The target was a RelE/ParE family toxin from a type II toxin-antitoxin system of Brevundimonas. Its binding site ran along an exposed strand and across the helices that follow it, mixing small and hydrophobic side chains with several arginines.

Target sequence: MGVDIRLSARAQAQLTDLMASIAQESPTGARRLRGALGQLLDRIGEYPESCPAVGGDPRLRMGLAARRLHLLYQIRDDGLLVLNVVYAGYDLRKLFDE

The starting design was a helical minibinder of 82 residues: NLADLLGRFVEFLLKQAEKLEEEGFVFTYREAMEILEFVEEVVETAKELAKEGGEEAAKEFLEEAKRAFERYVRRYKERYAQ

A model of the two together, with the target as the first chain:
């Protein structure tokens, strides 16, 4: 159906770190984030150009999952490569508690 | 305490990922989701064990989880090399 999606080891490590942090505080939140990530990956697999281009490169895209998860990916001839996954939200860490 | 044990477990996973990155490995979508599910299950189980059997039970489980992940990485490298 959609194009092949792969993740760099760096993106996987970023996801692992984030998921471990969230799972310690909210198992329900971790499941929601993983579900939202899966939905985003399915969507960009079907529509690679559906997310905004960044860096002036039409093949470099930034997706958003769960309102806080930024996913940088590259459109390539052989599919999509997720380069980085970063969490922009301070909600889960409470903006002023830490 | 449990937070320290989990922190060391995550550090272990990040070191494994660093090695894979240096070697040029990438993960399929399925593999990435499998790893995330594994992490979720390990954290949940360690918390339950710490409540029921104390931090030593959680520590032993986390050492087992590290070995399981090492086996997963070994199998992954074997598939990728084929």
């Amino acid at each position: 159906m959609g194009v092949d999606i792969r993740l760099s080891a760096r993106a996987q490590a970023q996801l692992t770190d984030l998921m471990a942090s969230i799972a310690q505080e909210s198992p329900t939140g971790a499941r929601r984030l993983r579900g939202a990530l899966g939905q985003l990956l399915d969507r960009i697999g079907e529509y690679p150009e559906s997310c905004p281009a960044v860096g002036g490169d039409p093949r470099l895209r930034m997706g958003l999952a769960a309102r806080r998860l930024h996913l940088l990916y590259q459109i390539r001839d052989d599919g999509l490569l997720v380069l980085n996954v970063v969490y922009a939200g301070y909600d889960l860490r409470k903006l002023f508690d830490e | 305490n449990l937070a320290d044990l989990l922190g060391r477990f995550v550090e272990f996973l990040l070191k494994q990922a660093e090695k894979l990155e240096e070697e040029g490995f990438v993960f399929t979508y399925r593999e990435a989701m499998e790893i995330l599910e594994f992490v979720e299950e390990v954290v949940e189980t360690a918390k339950e064990l710490a409540k029921e059997g104390g931090e030593e039970a959680a520590k032993e489980f986390l050492e087992e989880a590290k070995r399981a992940f090492e086996r997963y990485v070994r199998r992954y490298k074997e598939r990728y090399a084929q």

All structures and binding outcomes here were computed by a model, and none was measured in an experiment. Each mutant was made from the best design so far, called the parent sequence, and compared with it.

The first mutant, F25->V/V26->T, changed the loop after the binder's first helix, where F25 grazed target A9 and V26 rested on target R6. The pair was expected to help and became the parent sequence. V25 made a backbone-to-backbone hydrogen bond with target A9, while T26 hydrogen-bonded to target R6 and touched its L7 and L81. The loop probably fitted the strand better, though neither swap could be credited alone.

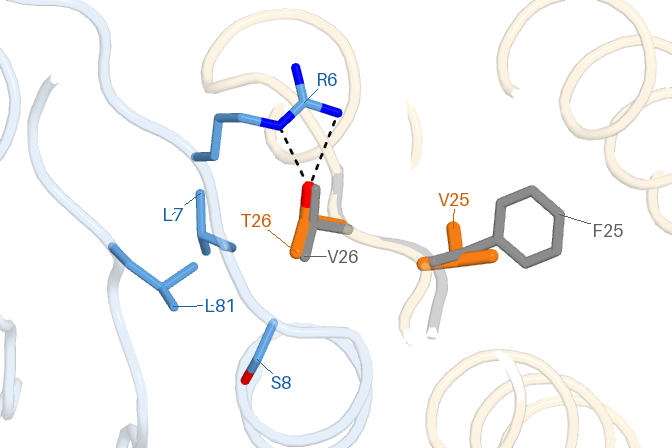
F25->V/V26->T beside target R6, L7, S8 and L81, with old side chains gray, new ones orange and target residues blue. The close-ups each come from a single predicted structure, whose polar contacts are dashed; the text follows the consensus of the predictions, so the two can differ.

L6->G removed a first-helix side chain that lay against target Q24. By the model, this mutant was less likely to bind. Glycine hardly reached that glutamine, and its flexibility may also have weakened the helix.

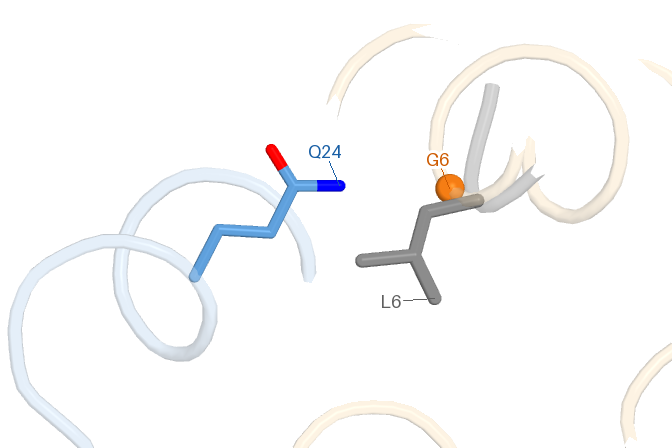
L6->G near target Q24.

In the second helix, Y29->F took the hydroxyl from a tyrosine that touched target G38 and L41 and hydrogen-bonded to target D42 and the G38 backbone. The prediction hardly moved, so tyrosine stayed. Phenylalanine kept the backbone hydrogen bond to target I5 and covered the same patch, suggesting that ring and backbone mattered more than the hydroxyl.

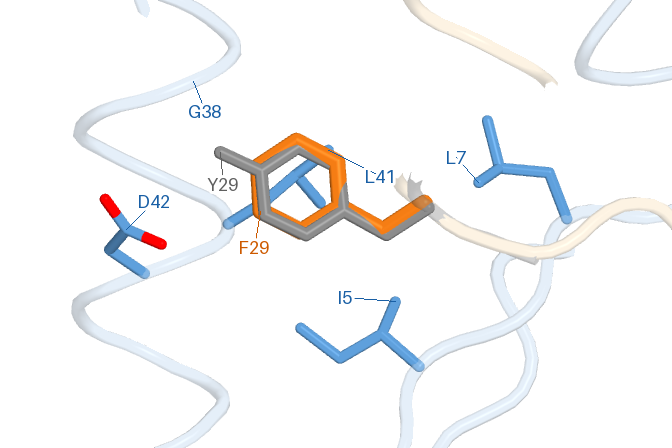
Y29->F among target I5, G38, L41 and D42.

F27->L altered a loop residue that paired its backbone with target L7 and leaned on target A9 and Q12. The model judged this mutant more likely to bind, and it was carried forward. Leucine kept the pairing and the Q12 contact but left A9, and binder E21 and V25 lost hydrogen bonds to the target backbone. A smaller side chain may have fitted more easily, but the contacts did not explain the gain.

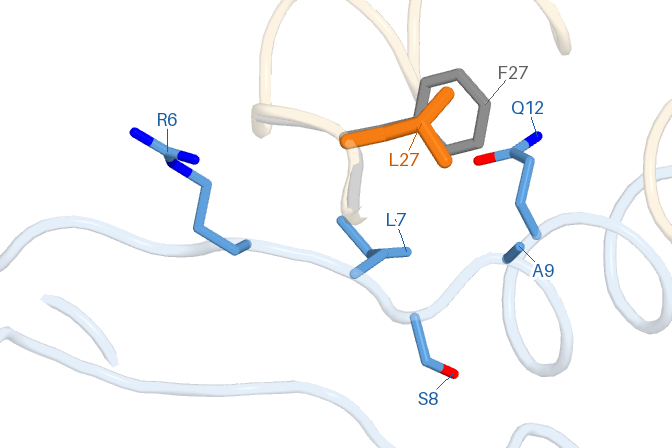
F27->L beside target L7, A9 and Q12.

E44->T replaced a second-helix glutamate that formed a salt bridge with target R31. The swap was expected to make little difference and was not kept. Threonine found no lasting contact, so the bridge seemed dispensable, as charge pairs exposed to water often are.

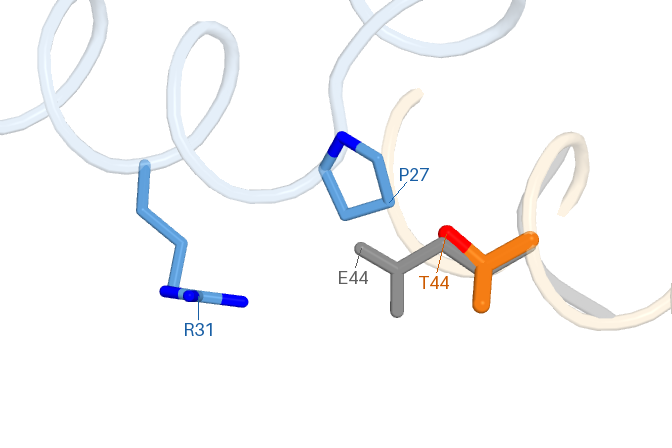
E44->T near target P27 and R31.

A17->K/E44->Q changed that glutamate again, along with a first-helix alanine seated against target A13. This combination was expected to hurt badly. K17 hydrogen-bonded to target T16 and the Q12 backbone, and Q44 brushed target P27, but binder E21 lost its salt bridge to target R10. Since position 44 had tolerated threonine, the lysine was the likelier cause, perhaps by disturbing its neighbors.

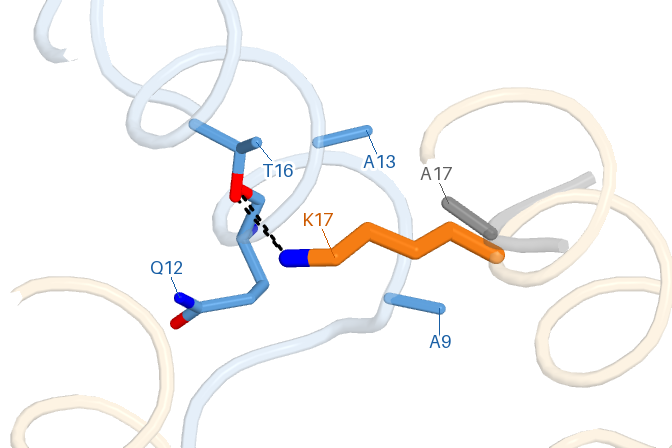
A17->K among target A9, Q12, A13 and T16.

Next came L13->I/A17->V, at first-helix positions that touched target T16 and A13, respectively. The mutant was far less likely to bind, by the model. V17 reached target A9, Q12 and A13, but I13 nearly lost target T16, and the bridge from binder E21 to target R10 broke. Both new side chains branch close to the backbone, which may have suited this helix poorly.

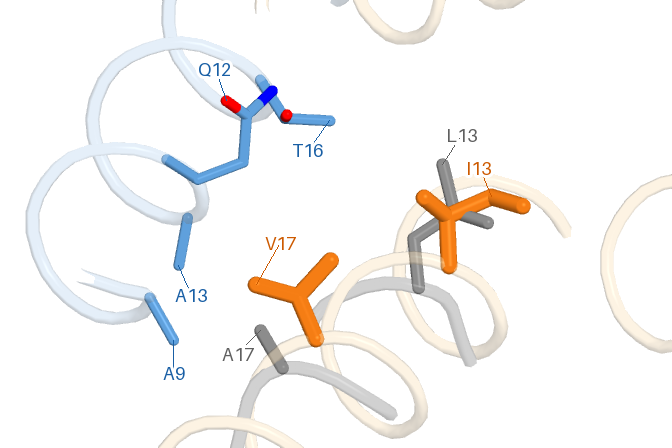
L13->I/A17->V facing target A9, Q12, A13 and T16.

E21->R/A32->Y reversed the charge paired with target R10 and enlarged a second-helix alanine that touched target L7. Predicted binding fell sharply. R21 held no stable contact, Y32 spread over target L7, Q12 and L15, and the binder shifted, losing several first-helix contacts. Charge repulsion, crowding by the ring or both could have been responsible.

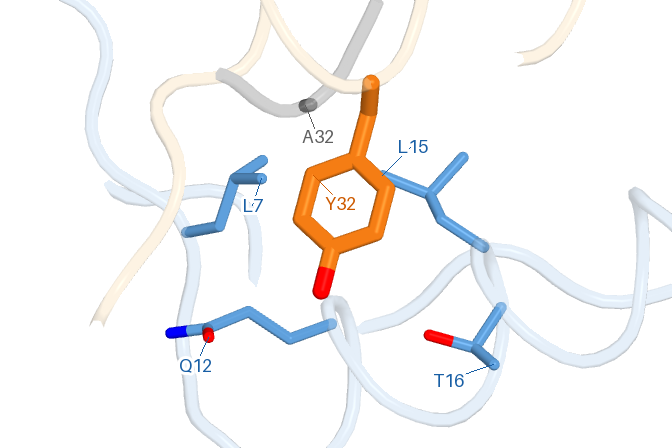
A32->Y among target L7, Q12, L15 and T16.

In T26->W/V39->I, the outgoing loop threonine touched target L81, and the second-helix valine touched target M19 and A20. Together the swaps were expected to hurt. W26 lay on target R6, which binder T28 no longer touched, while I39 extended to target T16. The bulky tryptophan may have unsettled the loop, but neither swap was tested separately.

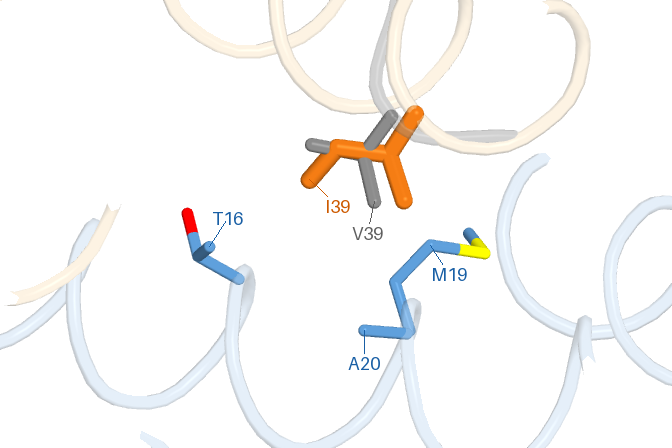
V39->I beside target T16, M19 and A20.

A32->F/E40->Q changed the alanine on target L7 and a second-helix glutamate that touched target A30 and formed a salt bridge with target R34. The model rated this mutant less likely to bind. F32 contacted target L7, Q12 and L15, and Q40 hydrogen-bonded to target R34 and the P27 backbone. Binder L13, L14 and A17 all lost contacts, suggesting that the ring wedged the first helix away.

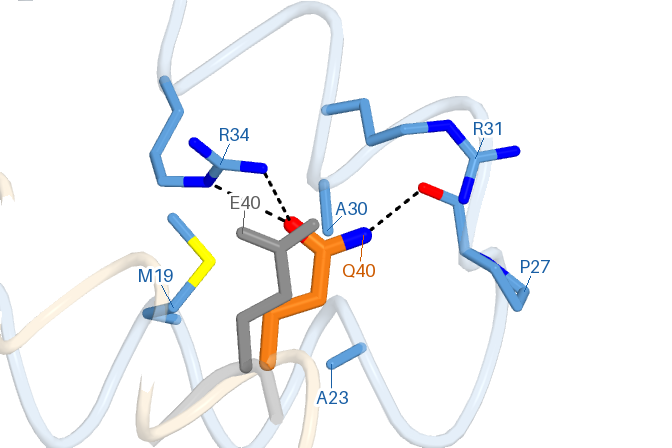
E40->Q among target A23, P27, A30 and R34.

E21->A/I35->M replaced the partner of target R10 and a second-helix isoleucine resting on target Q12. These swaps were expected to hurt a great deal. Methionine still met Q12, whereas A21 only skimmed target A9 and R10. The missing salt bridge was a plausible cause, although the methionine could have contributed.

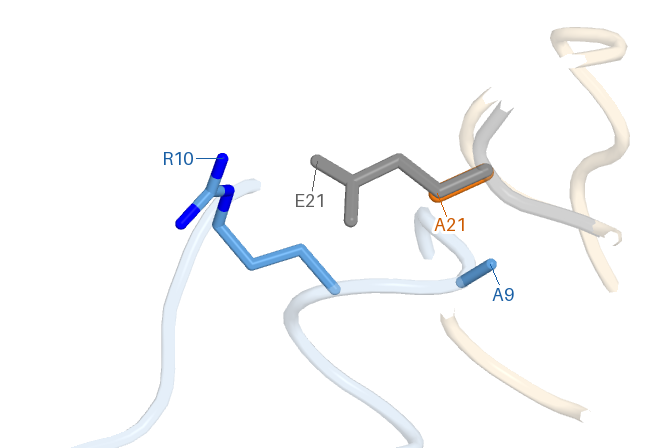
E21->A near target A9 and R10.

Y80->A trimmed a third-helix tyrosine that had no lasting contact with the target. By the model, binding was about as likely as before, and the parent sequence stood. Alanine made no steady contact either, consistent with a position outside the interface.

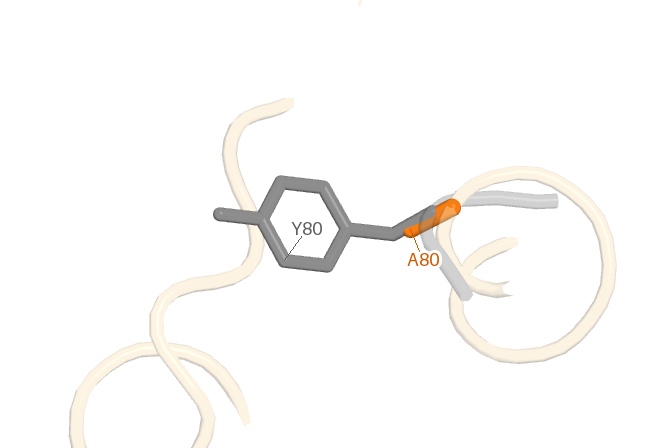
Y80->A, with no target residue close enough to be drawn.

L14->K put a positive charge where a first-helix leucine covered target A13 and D17. The mutant came out less likely to bind in the model. Despite the nearby aspartate, lysine settled on no partner, so it apparently gave up packing and received little in return.

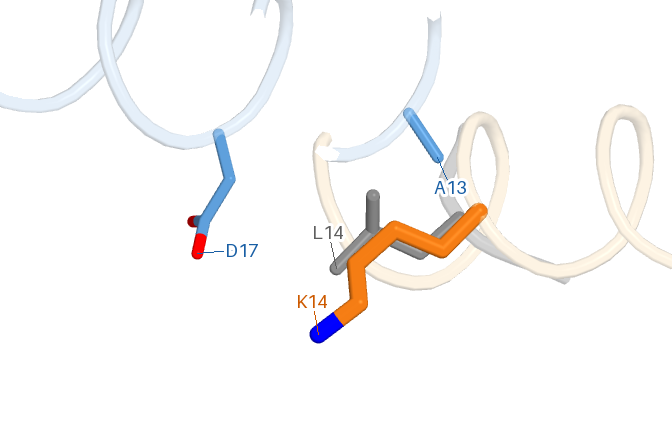
L14->K near target A13 and D17.

A17->L/A32->S revisited the alanines facing target A13 and L7. This pair was expected to help, and it became the new parent sequence. L17 lay against target Q12 and A13, while S32 kept the L7 contact and hydrogen-bonded to target Q12. Binder V10, L14 and E21 gained contacts too. Leucine favors helices and serine offers a hydroxyl with little bulk, so either or both could have improved the fit.

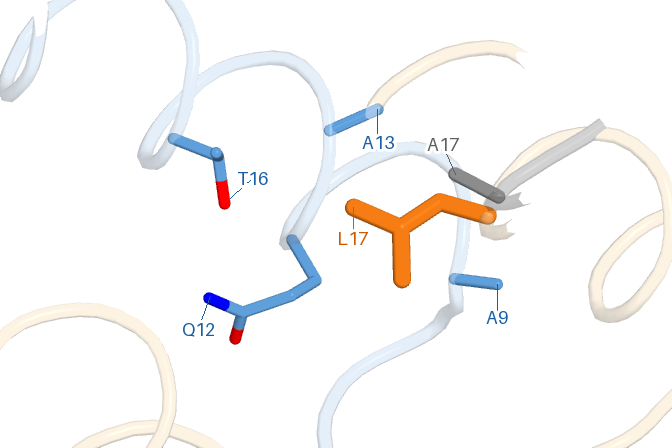
A17->L among target A9, Q12, A13 and T16.

E40->Q was then tried alone, on a glutamate that now touched target M19, A30 and R31 and bridged to target R34. It was expected neither to help nor to hurt, and glutamate remained. Hydrogen bonds from Q40 to target R34 and the P27 backbone seemed to compensate for the bridge. Although the parent sequence had changed, this pointed to A32->F as the trouble in the earlier pair.

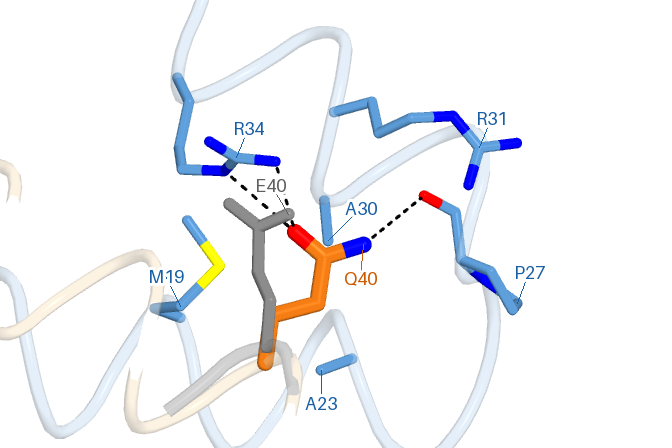
E40->Q beside target M19, P27, A30, R31 and R34.

E44->Y placed a ring where glutamate touched target P27 and paired with target R31. The modelled chance of binding stayed about level, and the swap was left behind. Tyrosine made no persistent contact, again suggesting that this position contributed little.

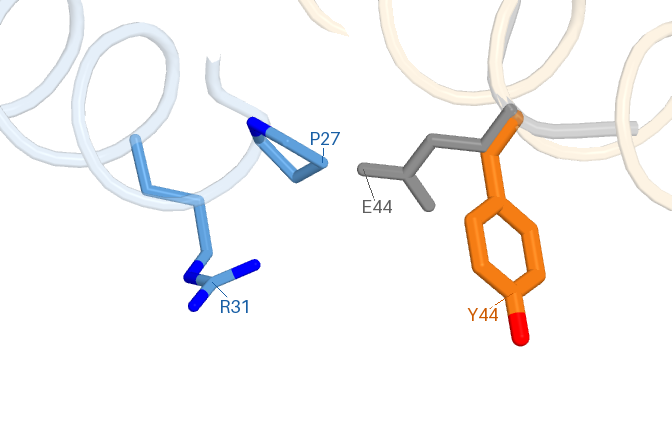
E44->Y near target P27 and R31.

S32->K/K47->Y exchanged the serine beside target L7 and Q12, plus a second-helix lysine hydrogen-bonded to the backbone of target Q24. By the model, this mutant was far less likely to bind. It could not be placed reliably on the target, so no new contacts could be read. Crowding at position 32 would fit the earlier results with rings there, but the swap at 47 might also have mattered.

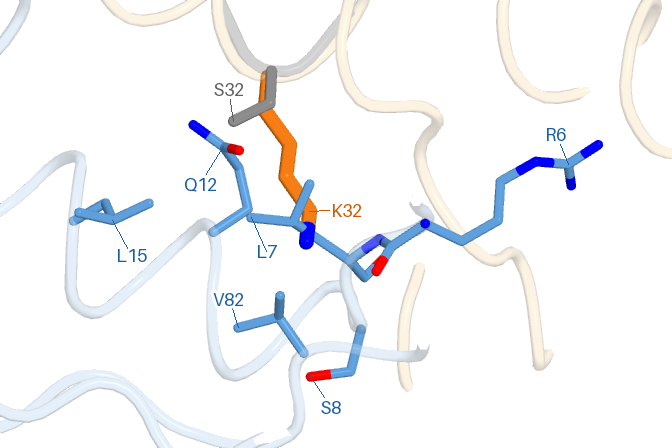
S32->K, laid onto the parent sequence's pose, near target L7, Q12 and L15.

L14->R replaced the leucine that by now spanned target A13, T16 and D17. Predicted binding was essentially unchanged, so leucine was retained. Arginine formed the salt bridge with target D17 that lysine had not, which probably made up for the lost packing.

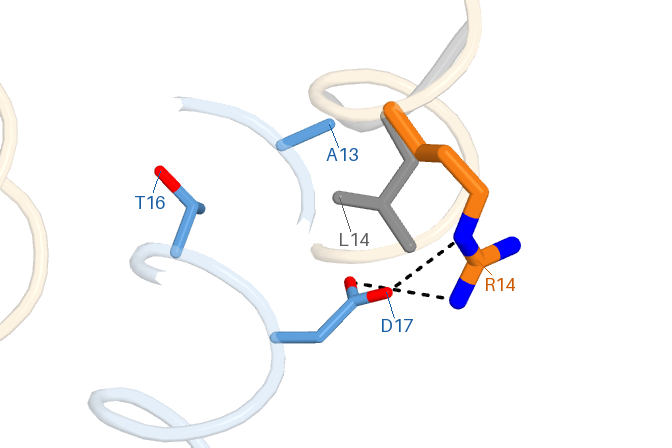
L14->R beside target A13, T16 and D17.

The best design overall carried A17->L/F25->V/V26->T/F27->L/A32->S. By the model, it was far more likely to bind than the starting design, and its interface was predicted with confidence.

Final sequence: NLADLLGRFVEFLLKQLEKLEEEGVTLTYRESMEILEFVEEVVETAKELAKEGGEEAAKEFLEEAKRAFERYVRRYKERYAQ

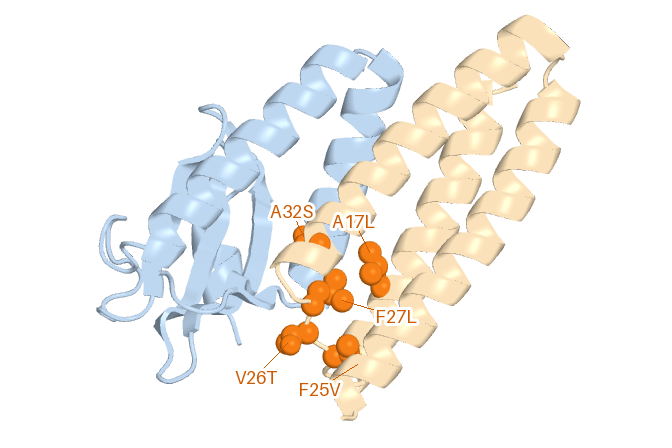
The whole final complex, with the target pale blue, the binder pale orange and side chains that differ from the start as orange spheres.

Taken together, the predictions favored a binder whose L27 and Y29 backbones paired with the target strand at L7 and I5. Leucine was preferred to phenylalanine at binder position 27, either tyrosine or phenylalanine served at 29, and V25 and T26 were favored as a pair. Around target Q12, the preferred combination was leucine at binder position 17 and a small, hydrogen-bonding serine at 32. Binder position 14 seemed to need either leucine's packing or an actual salt bridge to target D17, and glutamate at 21 looked worth keeping opposite target R10.

Along the binder's second helix, M33, I35, L36, V39 and V43 supplied hydrophobic contacts, while position 40 accepted a neutral hydrogen-bonding side chain and 44 was permissive. The predictions argued against glycine at binder position 6 and lysine at 14. Less certainly, because these came in paired swaps, they also disfavored bulk at 32, loss of the acid at 21, lysine at 17, and the combinations L13->I/A17->V and T26->W/V39->I.